The target is bacterial 6,7-dimethyl-8-ribityllumazine synthase.

Target sequence: MRKLAIVVSEFNSLITDKMLEGALEEAYAQGLKDSQICIKKVPGAVELPYAAKLLAETKEFDAIVLLGCVIRGETDHYDYVCDQVSYGTQKVMHQYNLPVIFGILTTHNKEQALERVGGKKGHKGKYSIQAAITMAKMKKDILEQGV

Starting minibinder: QNYDDEKFTPEEIEEEFSKLIKAAEDYPDPSFMQDVRIALIRLLHANVGDEEYKKYKARFRAFEDRFEERYFAAEERR

Predicted structure:
Amino acid sequence: MRKLAIVVSEFNSLITDKMLEGALEEAYAQGLKDSQICIKKVPGAVELPYAAKLLAETKEFDAIVLLGCVIRGETDHYDYVCDQVSYGTQKVMHQYNLPVIFGILTTHNKEQALERVGGKKGHKGKYSIQAAITMAKMKKDILEQGV
Amino acid sequence: QNYDDEKFTPEEIEEEFSKLIKAAEDYPDPSFMQDVRIALIRLLHANVGDEEYKKYKARFRAFEDRFEERYFAAEERR
């Protein structure tokens, strides 16, 4: 039995609500049950890696999906947020040998983000769940079967 | 309790849907609205097929549009 955690940022909720909806729909389409899906909410994208670390420390999950949206503003804070979240996500993966999926949109505007949560550019939330299940399976196959 | 083996009747599903909508109306908060959306998706997935899911989702989306007009306008000012 596989257990999945989803952490969703509440900042830019117009986008992240759509991300979570599609992610849940995909998890159910992949055959996960309610008991296999843990959902946690954080204030913003910069909190996503720490929540991932807390969940990884429980050792209960086969993968963690981080959902967030960072929109480029008029300052250079955008780059710092994106770098911080990206590096923090990698650190959790390496420390716990656990798939932590970077399901975070980093776009120039809301319109570009909307295109990627059910618009013409697909659905980042759904793709993130697909990646989580794929990587959890790959880890199990390699480590338990020897390749 | 095996939830997957014991499904709500169509009437019970409609009652639960209405209760969720009313809860969101009575406590208009964006974070609570997300909790309501999660609960609704879980209810519908466990109990209805794809065609009925789409119908309930459309009804919920109509409700969400009214809520979003109220709260996203205020949130954007922050």
């Amino acid at each position: 039995m596989r257990k999945l955690a989803i952490v969703v940022s509440e900042f830019n909720s117009l986008i992240t609500d759509k991300m979570l909806e599609g992610a849940l729909e995909e998890a159910y389409a992949q055959g996960l049950k309610d008991s296999q899906i843990c959902i946690k909410k954080v204030p913003g994208a910069v909190e996503l890696p720490y929540a991932a670390k807390l969940l990884a420390e429980t050792k209960e999950f086969d993968a963690i999906v981080l959902l967030g949206c960072v929109i480029r503003g008029e300052t250079d804070h955008y780059d710092y947020v994106c770098d911080q979240v990206s590096y923090g996500t990698q650190k959790v993966m390496h420390q716990y040998n656990l798939p932590v999926i970077f399901g975070i949109l980093t776009t120039h505007n809301k319109e570009q983000a909307l295109e990627r949560v059910g618009g013409k550019k697909g659905h980042k939330g759904k793709y993130s769940i697909q990646a989580a299940i794929t990587m959890a399976k790959m880890k199990k196959d390699i480590l338990e079967q020897g390749v | 309790q095996n939830y997957d083996d014991e499904k709500f009747t169509p009437e019970e599903i409609e009652e639960e849907f209405s209760k969720l909508i009313k809860a969101a109306e009575d406590y208009p908060d964006p974070s609570f609205m997300q909790d309501v959306r999660i609960a609704l998706i879980r209810l519908l997935h466990a109990n209805v097929g794809d065609e009925e899911y789409k119908k309930y989702k459309a009804r919920f989306r109509a409700f969400e549009d009214r809520f979003e007009e109220r709260y996203f306008a205020a949130e954007e000012r922050r």

All structures and effects on binding described here are computed, and none has been tested by experiment.

Problem: The starting binder is the first template, meaning the best design so far. How does it fare with the swaps Tyr53Arg + Arg61Trp, both in helix 3?

Solution: The design ranks far worse and has no reliable binding pose. Binder Tyr53 had packed against and hydrogen-bonded to target Glu25, while binder Arg61 sat near the like-charged target Lys18. Tryptophan removes that positive charge, but its bulk or the loss of the tyrosine may cost more.

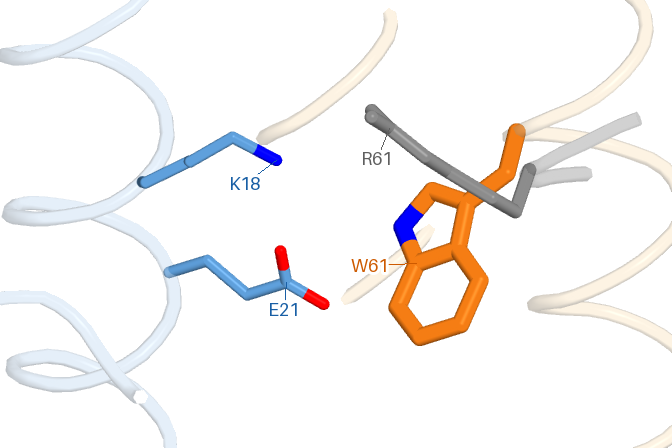
Arg61Trp is shown near target Lys18 and Glu21, with the old side chain gray, the new one orange and target residues blue. Only one of the repeated predictions is pictured each time, with dashes for its possible hydrogen bonds; the text counts only contacts that most of the models share.

Problem: What follows from Asp4Asn + Tyr53Met + Phe72Ile?

Solution: A predicted loss follows, and the binder's placement becomes uncertain. In the template, loop residue Asp4 only grazes target Lys33, and Phe72 in helix 3 has no steady partner. Methionine cannot reproduce the tyrosine hydroxyl's hydrogen bond to target Glu25, a plausible cause that this combination does not isolate.

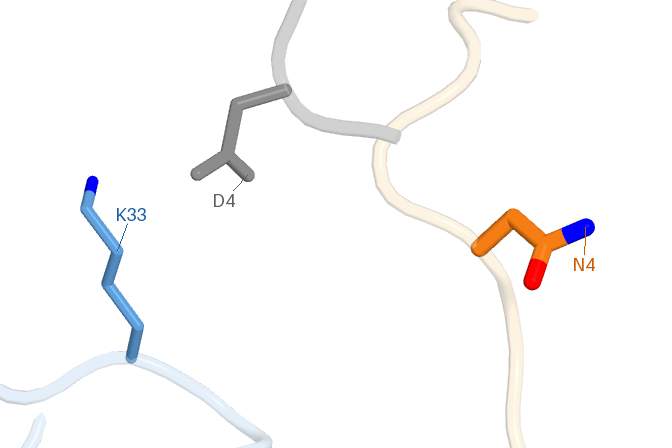
Asp4Asn, overlaid on the template's pose, appears beside target Lys33.

Problem: How does Lys57Asn + Glu76Asp, in helix 3, compare with the template?

Solution: It underperforms badly in silico, with no dependable pose. Binder Lys57 had formed salt bridges with target Glu21 and Glu25, whereas binder Glu76 made no lasting contact. A short, neutral asparagine probably serves this acidic patch poorly.

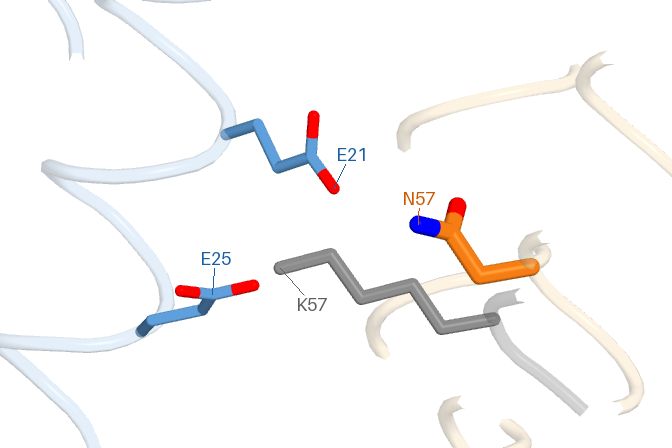
Lys57Asn is drawn with target Glu21 and Glu25.

Problem: Helix 2 receives Ile38Glu + Ile41Leu + Arg42Gly. What is the effect?

Solution: These swaps are expected to reduce affinity greatly, and no clear pose emerges. Binder Ile38 had rested on target Leu20, Leu24 and Ile39, a hydrophobic surface ill suited to a charge. Binder Ile41 lay against target Glu21, Leu24 and Tyr28. Binder Arg42 formed a salt bridge with target Asp34 and hydrogen bonds to target Tyr28 and the Ile37 backbone. Glycine gives up that side chain and may also loosen the helix, so several causes are possible.

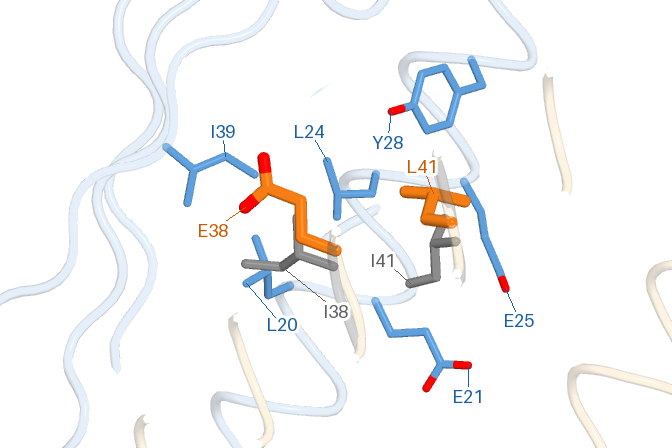
Ile38Glu + Ile41Leu is overlaid on the template's pose among target Leu20, Glu21, Leu24, Glu25, Tyr28 and Ile39.

Problem: Where does Asp4Phe + Phe72Trp + Glu75Phe rank?

Solution: It ranks lower, and its pose is unresolved. Binder Asp4 had only brushed target Lys33, and the two helix 3 positions had no consistent contacts. The known contacts do not explain why these large aromatic side chains fare worse.

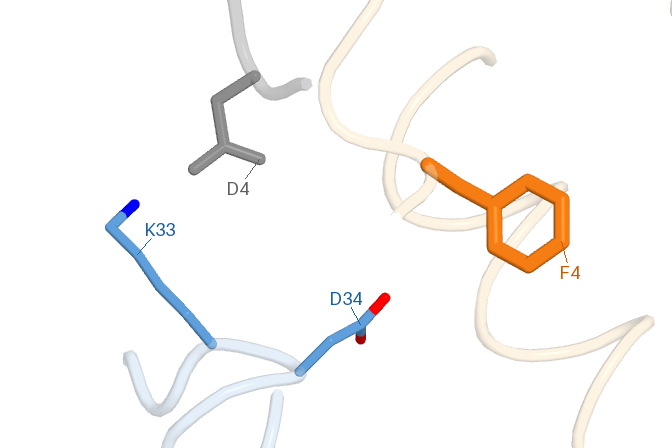
Asp4Phe is placed on the template's pose near target Lys33 and Asp34.

Problem: What does Arg42Asn + Tyr53Leu + Glu76Asp do?

Solution: It brings a large predicted loss, with no trustworthy pose. Asparagine lacks the charge and reach with which binder Arg42 engaged target Asp34, Tyr28 and Ile37, and leucine cannot hydrogen-bond to target Glu25. Either could matter. Glu76Asp has now appeared in two poor designs, so it cannot be cleared despite lying outside the template's steady contacts.

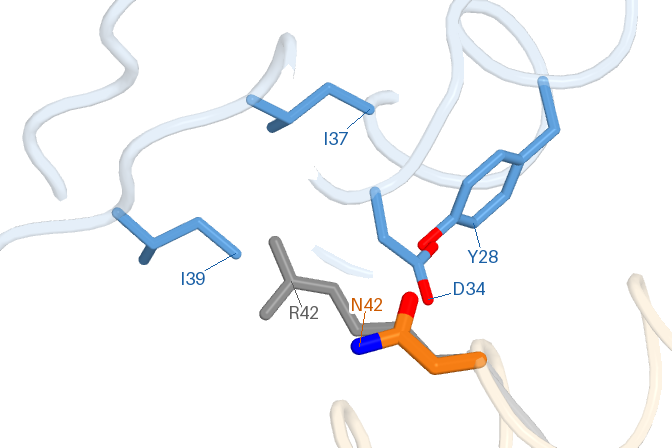
Arg42Asn is superimposed on the template's pose with target Tyr28, Asp34, Ile37 and Ile39.

Problem: How does the single helix 2 swap Asp35Ala fare?

Solution: The design ranks far lower and can no longer be placed with confidence. Binder Asp35 had formed a salt bridge with target Lys41, which alanine's methyl group cannot replace. Since nothing else is swapped, this is good evidence that the charge pair helps anchor the modeled complex.

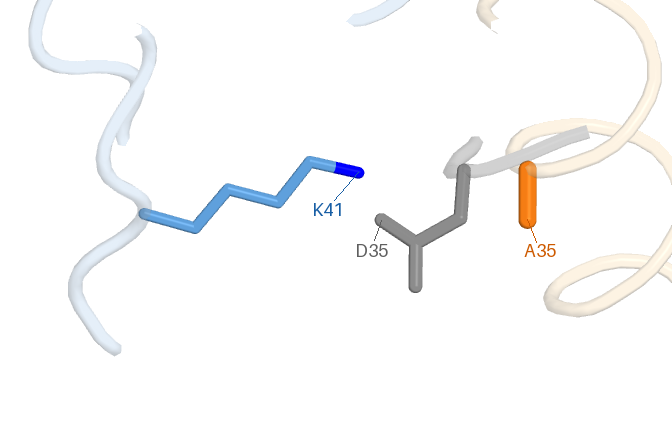
Asp35Ala is shown with target Lys41.

Problem: What is the result of His45Phe, also in helix 2?

Solution: The swap is expected to reduce affinity, and it leaves the pose in doubt. Binder His45 had packed against target Tyr28. Phenylalanine is also aromatic, so histidine's smaller size or polarity may be what suits this spot.

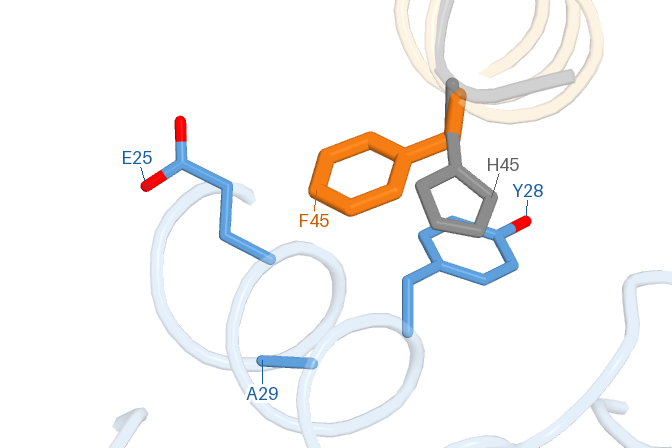
His45Phe appears with target Glu25, Tyr28 and Ala29.

Problem: How does Lys7Glu + Gln34Ile + Ile41Gln compare with the template?

Solution: It outperforms the template in silico and replaces it. In helix 2, Gln34 had hydrogen-bonded to target Asp17 and touched Leu20; the isoleucine instead packs against target Glu10 and Lys41, presumably along their carbon stems. Binder Gln41 keeps the packing with target Glu21 and Leu24, gives up Tyr28 and adds a hydrogen bond to the Glu21 backbone. Binder loop position 7 has no steady contact either way.

Elsewhere, binder Arg37 takes over from Lys57 in pairing with target Glu21, binder Glu68 meets target Leu14, and binder Glu64 comes near the like-charged target Asp17. Binder Ile38 leaves target Leu24, and binder Arg42 loses its hydrogen bond to target Tyr28. No single swap can be credited.

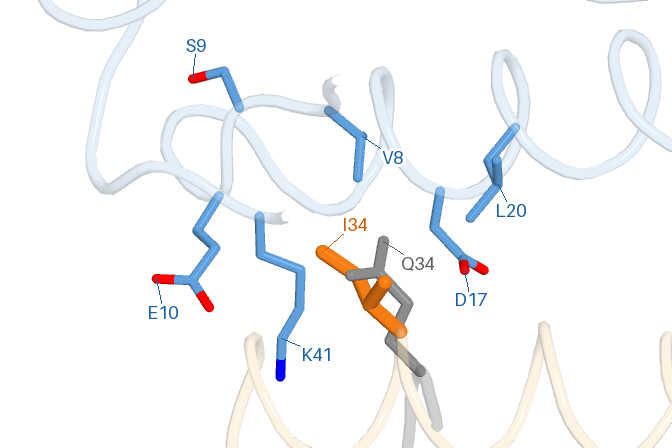
Gln34Ile is drawn among target Val8, Ser9, Glu10, Asp17, Leu20 and Lys41.

Problem: What happens with Ile13Met + Glu68Ala, in helices 1 and 3?

Solution: The result is a predicted gain, and both swaps join the template. Binder position 13 has no regular contact before or after. Ala68 gives up the glutamate's packing against target Leu14, and binder Gln41 loses its hydrogen bond to the target backbone. The contacts do not explain the gain, though alanine's preference for helices might contribute.

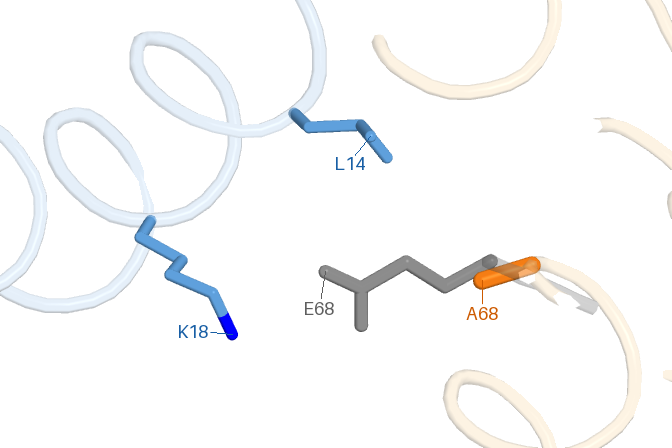
Glu68Ala is shown beside target Leu14 and Lys18.

Problem: What does Glu64Trp do in helix 3?

Solution: It is expected to enhance affinity, and this design becomes the template. The glutamate had sat close to the negative charge of target Asp17, whereas tryptophan lies against target Ser13, Leu14 and Asp17. Relief of repulsion and a broad packing surface probably both help. The pose shifts, so that binder Arg61 gains a salt bridge to target Asp17 and packing with Lys18. Binder Arg37 and Ile38 lose their packing with target Asp17 and Leu20, respectively.

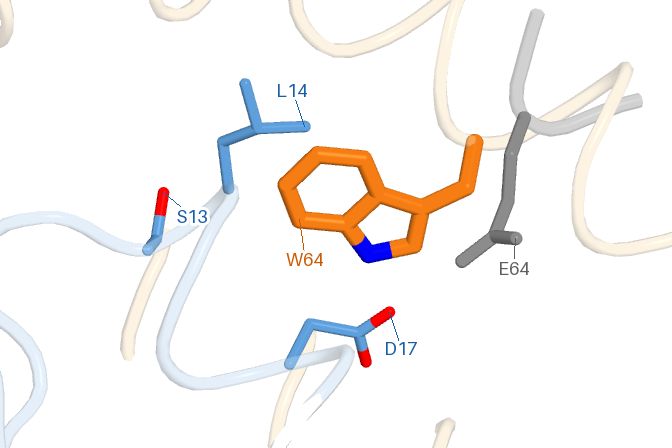
Glu64Trp appears with target Ser13, Leu14 and Asp17.

Problem: Where does His45Ile + Trp64Met rank?

Solution: It ranks far worse. Binder Ile45 still meets target Tyr28, but binder Met64 only skims target Leu14 and Asp17. New packing of binder Lys57 with target Glu21 and binder Ala68 with target Leu14 does not compensate. A thin, flexible chain seems a poor substitute for the indole ring, although His45Ile may share the blame.

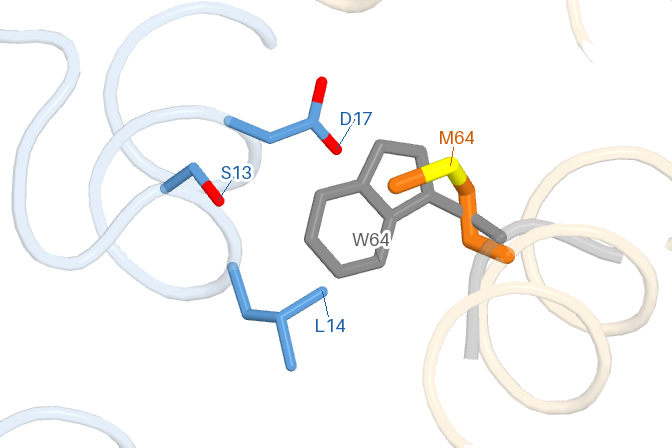
Trp64Met is drawn with target Ser13, Leu14 and Asp17.

Problem: How does Pro30Leu + Trp64Ala + Phe72Leu fare?

Solution: The design underperforms by a wide margin in silico. Binder Ala64 keeps none of the tryptophan's steady contacts. Binder Leu72 now packs against target Leu14, while Leu30 in helix 2 remains as marginal as the proline was. The pose moves, bringing binder Asp4 to the backbone of target Asp34 and Ser35 but costing helix 2 packing with target Val8, Glu10 and Leu20. Losing the large ring is a likely contributor.

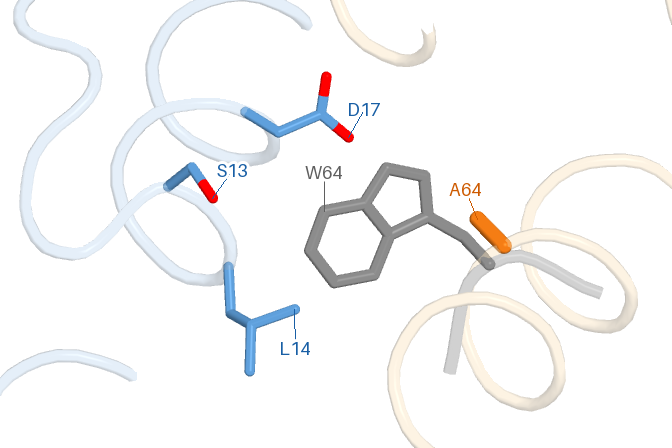
Trp64Ala is shown near target Ser13, Leu14 and Asp17.

Problem: What follows from Gln41Met + Arg61Asp + Trp64Ala?

Solution: The predicted loss is large. Binder Met41 extends its packing from target Leu24 to Glu21 and Glu25, but binder Ala64 again lacks a partner. Binder Arg61 had formed salt bridges with target Asp17 and Glu21; aspartate forfeits them and sets a negative charge beside that glutamate. The charge reversal and missing ring probably outweigh any benefit from methionine.

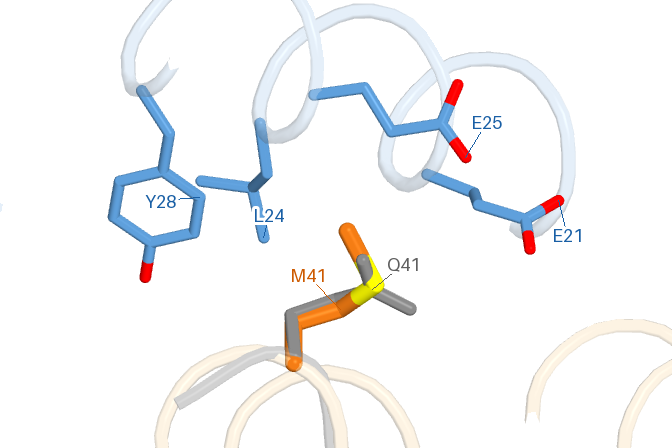
Gln41Met appears among target Glu21, Leu24, Glu25 and Tyr28.

Problem: Helix 2 receives Gln41Trp + His45Ile. What is the effect?

Solution: The pair is expected to reduce affinity sharply. Binder Trp41 reaches beyond target Leu24 to Asp34 and Ile37, and binder Ile45 touches target Asp34 as well as Tyr28. However, binder Ser31 loses its backbone hydrogen bond to target Lys41, and binder Arg61 stops packing against target Lys18. Added bulk may disturb the fit elsewhere, or His45Ile, common to two large losses, may itself be harmful.

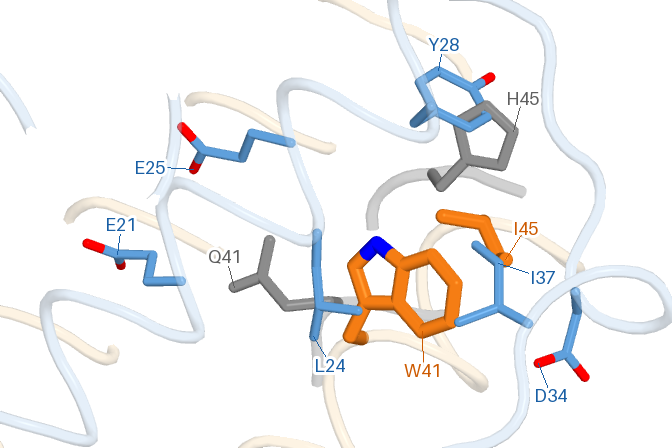
Gln41Trp + His45Ile is drawn with target Glu21, Leu24, Glu25, Tyr28, Asp34 and Ile37.

Problem: How does Asp65Lys, in helix 3, compare with the template?

Solution: It ranks lower. The aspartate had lightly touched target Leu14, and lysine finds no steady partner. Binder Asp4 gains packing with target Asp34, but binder Arg61 loses its salt bridge to target Asp17 and its packing with Lys18. A new positive charge one helical turn away may push that arginine out of place.

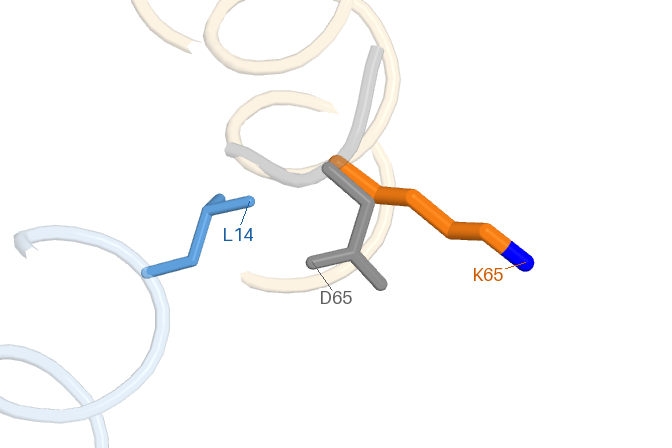
Asp65Lys is shown beside target Leu14.

Problem: What is the result of Phe72Ser, further along helix 3?

Solution: The design underperforms in silico. Phenylalanine had only grazed target Ser13, and serine only grazes target Leu14, so the contacts offer little explanation. Serine may support the binder's helix less well.

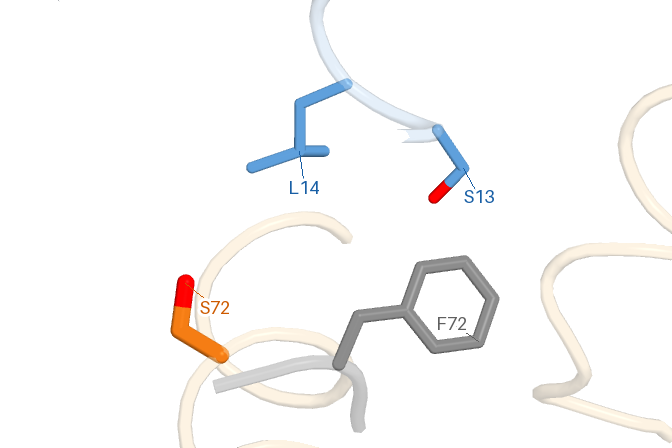
Phe72Ser appears with target Ser13 and Leu14.

The best design overall carries Lys7Glu + Ile13Met + Gln34Ile + Ile41Gln + Glu64Trp + Glu68Ala. It ranks far better than the start, and its interface is predicted with confidence.

Final sequence: QNYDDEEFTPEEMEEEFSKLIKAAEDYPDPSFMIDVRIALQRLLHANVGDEEYKKYKARFRAFWDRFAERYFAAEERR

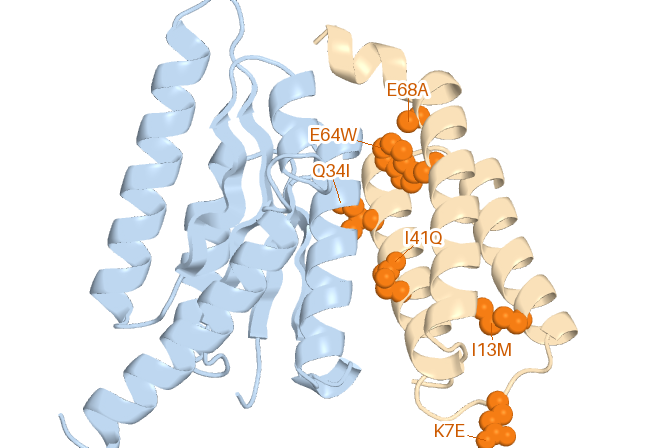
The whole final complex is shown with the target pale blue, the binder pale orange and the side chains that differ from the start as orange spheres.

The predictions favor a binder that presents two helices to this target. On helix 2, they favor an acid at position 35 and the hydrogen-bonding Ser31, both facing target Lys41. Hydrophobic Ile34 and Ile38 cover target Val8 and Ile39, while binder Gln41, Arg42 and His45 rest against target Leu24, Asp34 and Tyr28, respectively. The target's acidic Asp17, Glu21 and Glu25 appear to want long, positive side chains, supplied by binder Arg37, Lys57 and Arg61, along with a hydrogen bond from Tyr53. On helix 3, a broad aromatic ring at position 64 suits target Ser13, Leu14 and Asp17, and binder Glu75 engages target Phe11 and Ser13.

Single swaps give the clearest support for binder Asp35, His45 and Trp64, and for keeping Asp65 and Phe72 despite their faint contacts. The combined swaps argue more tentatively against acids facing the target's acidic or hydrophobic patches, smaller side chains at binder positions 42, 57 and 64, replacing Tyr53, and tryptophan at 41 together with isoleucine at 45.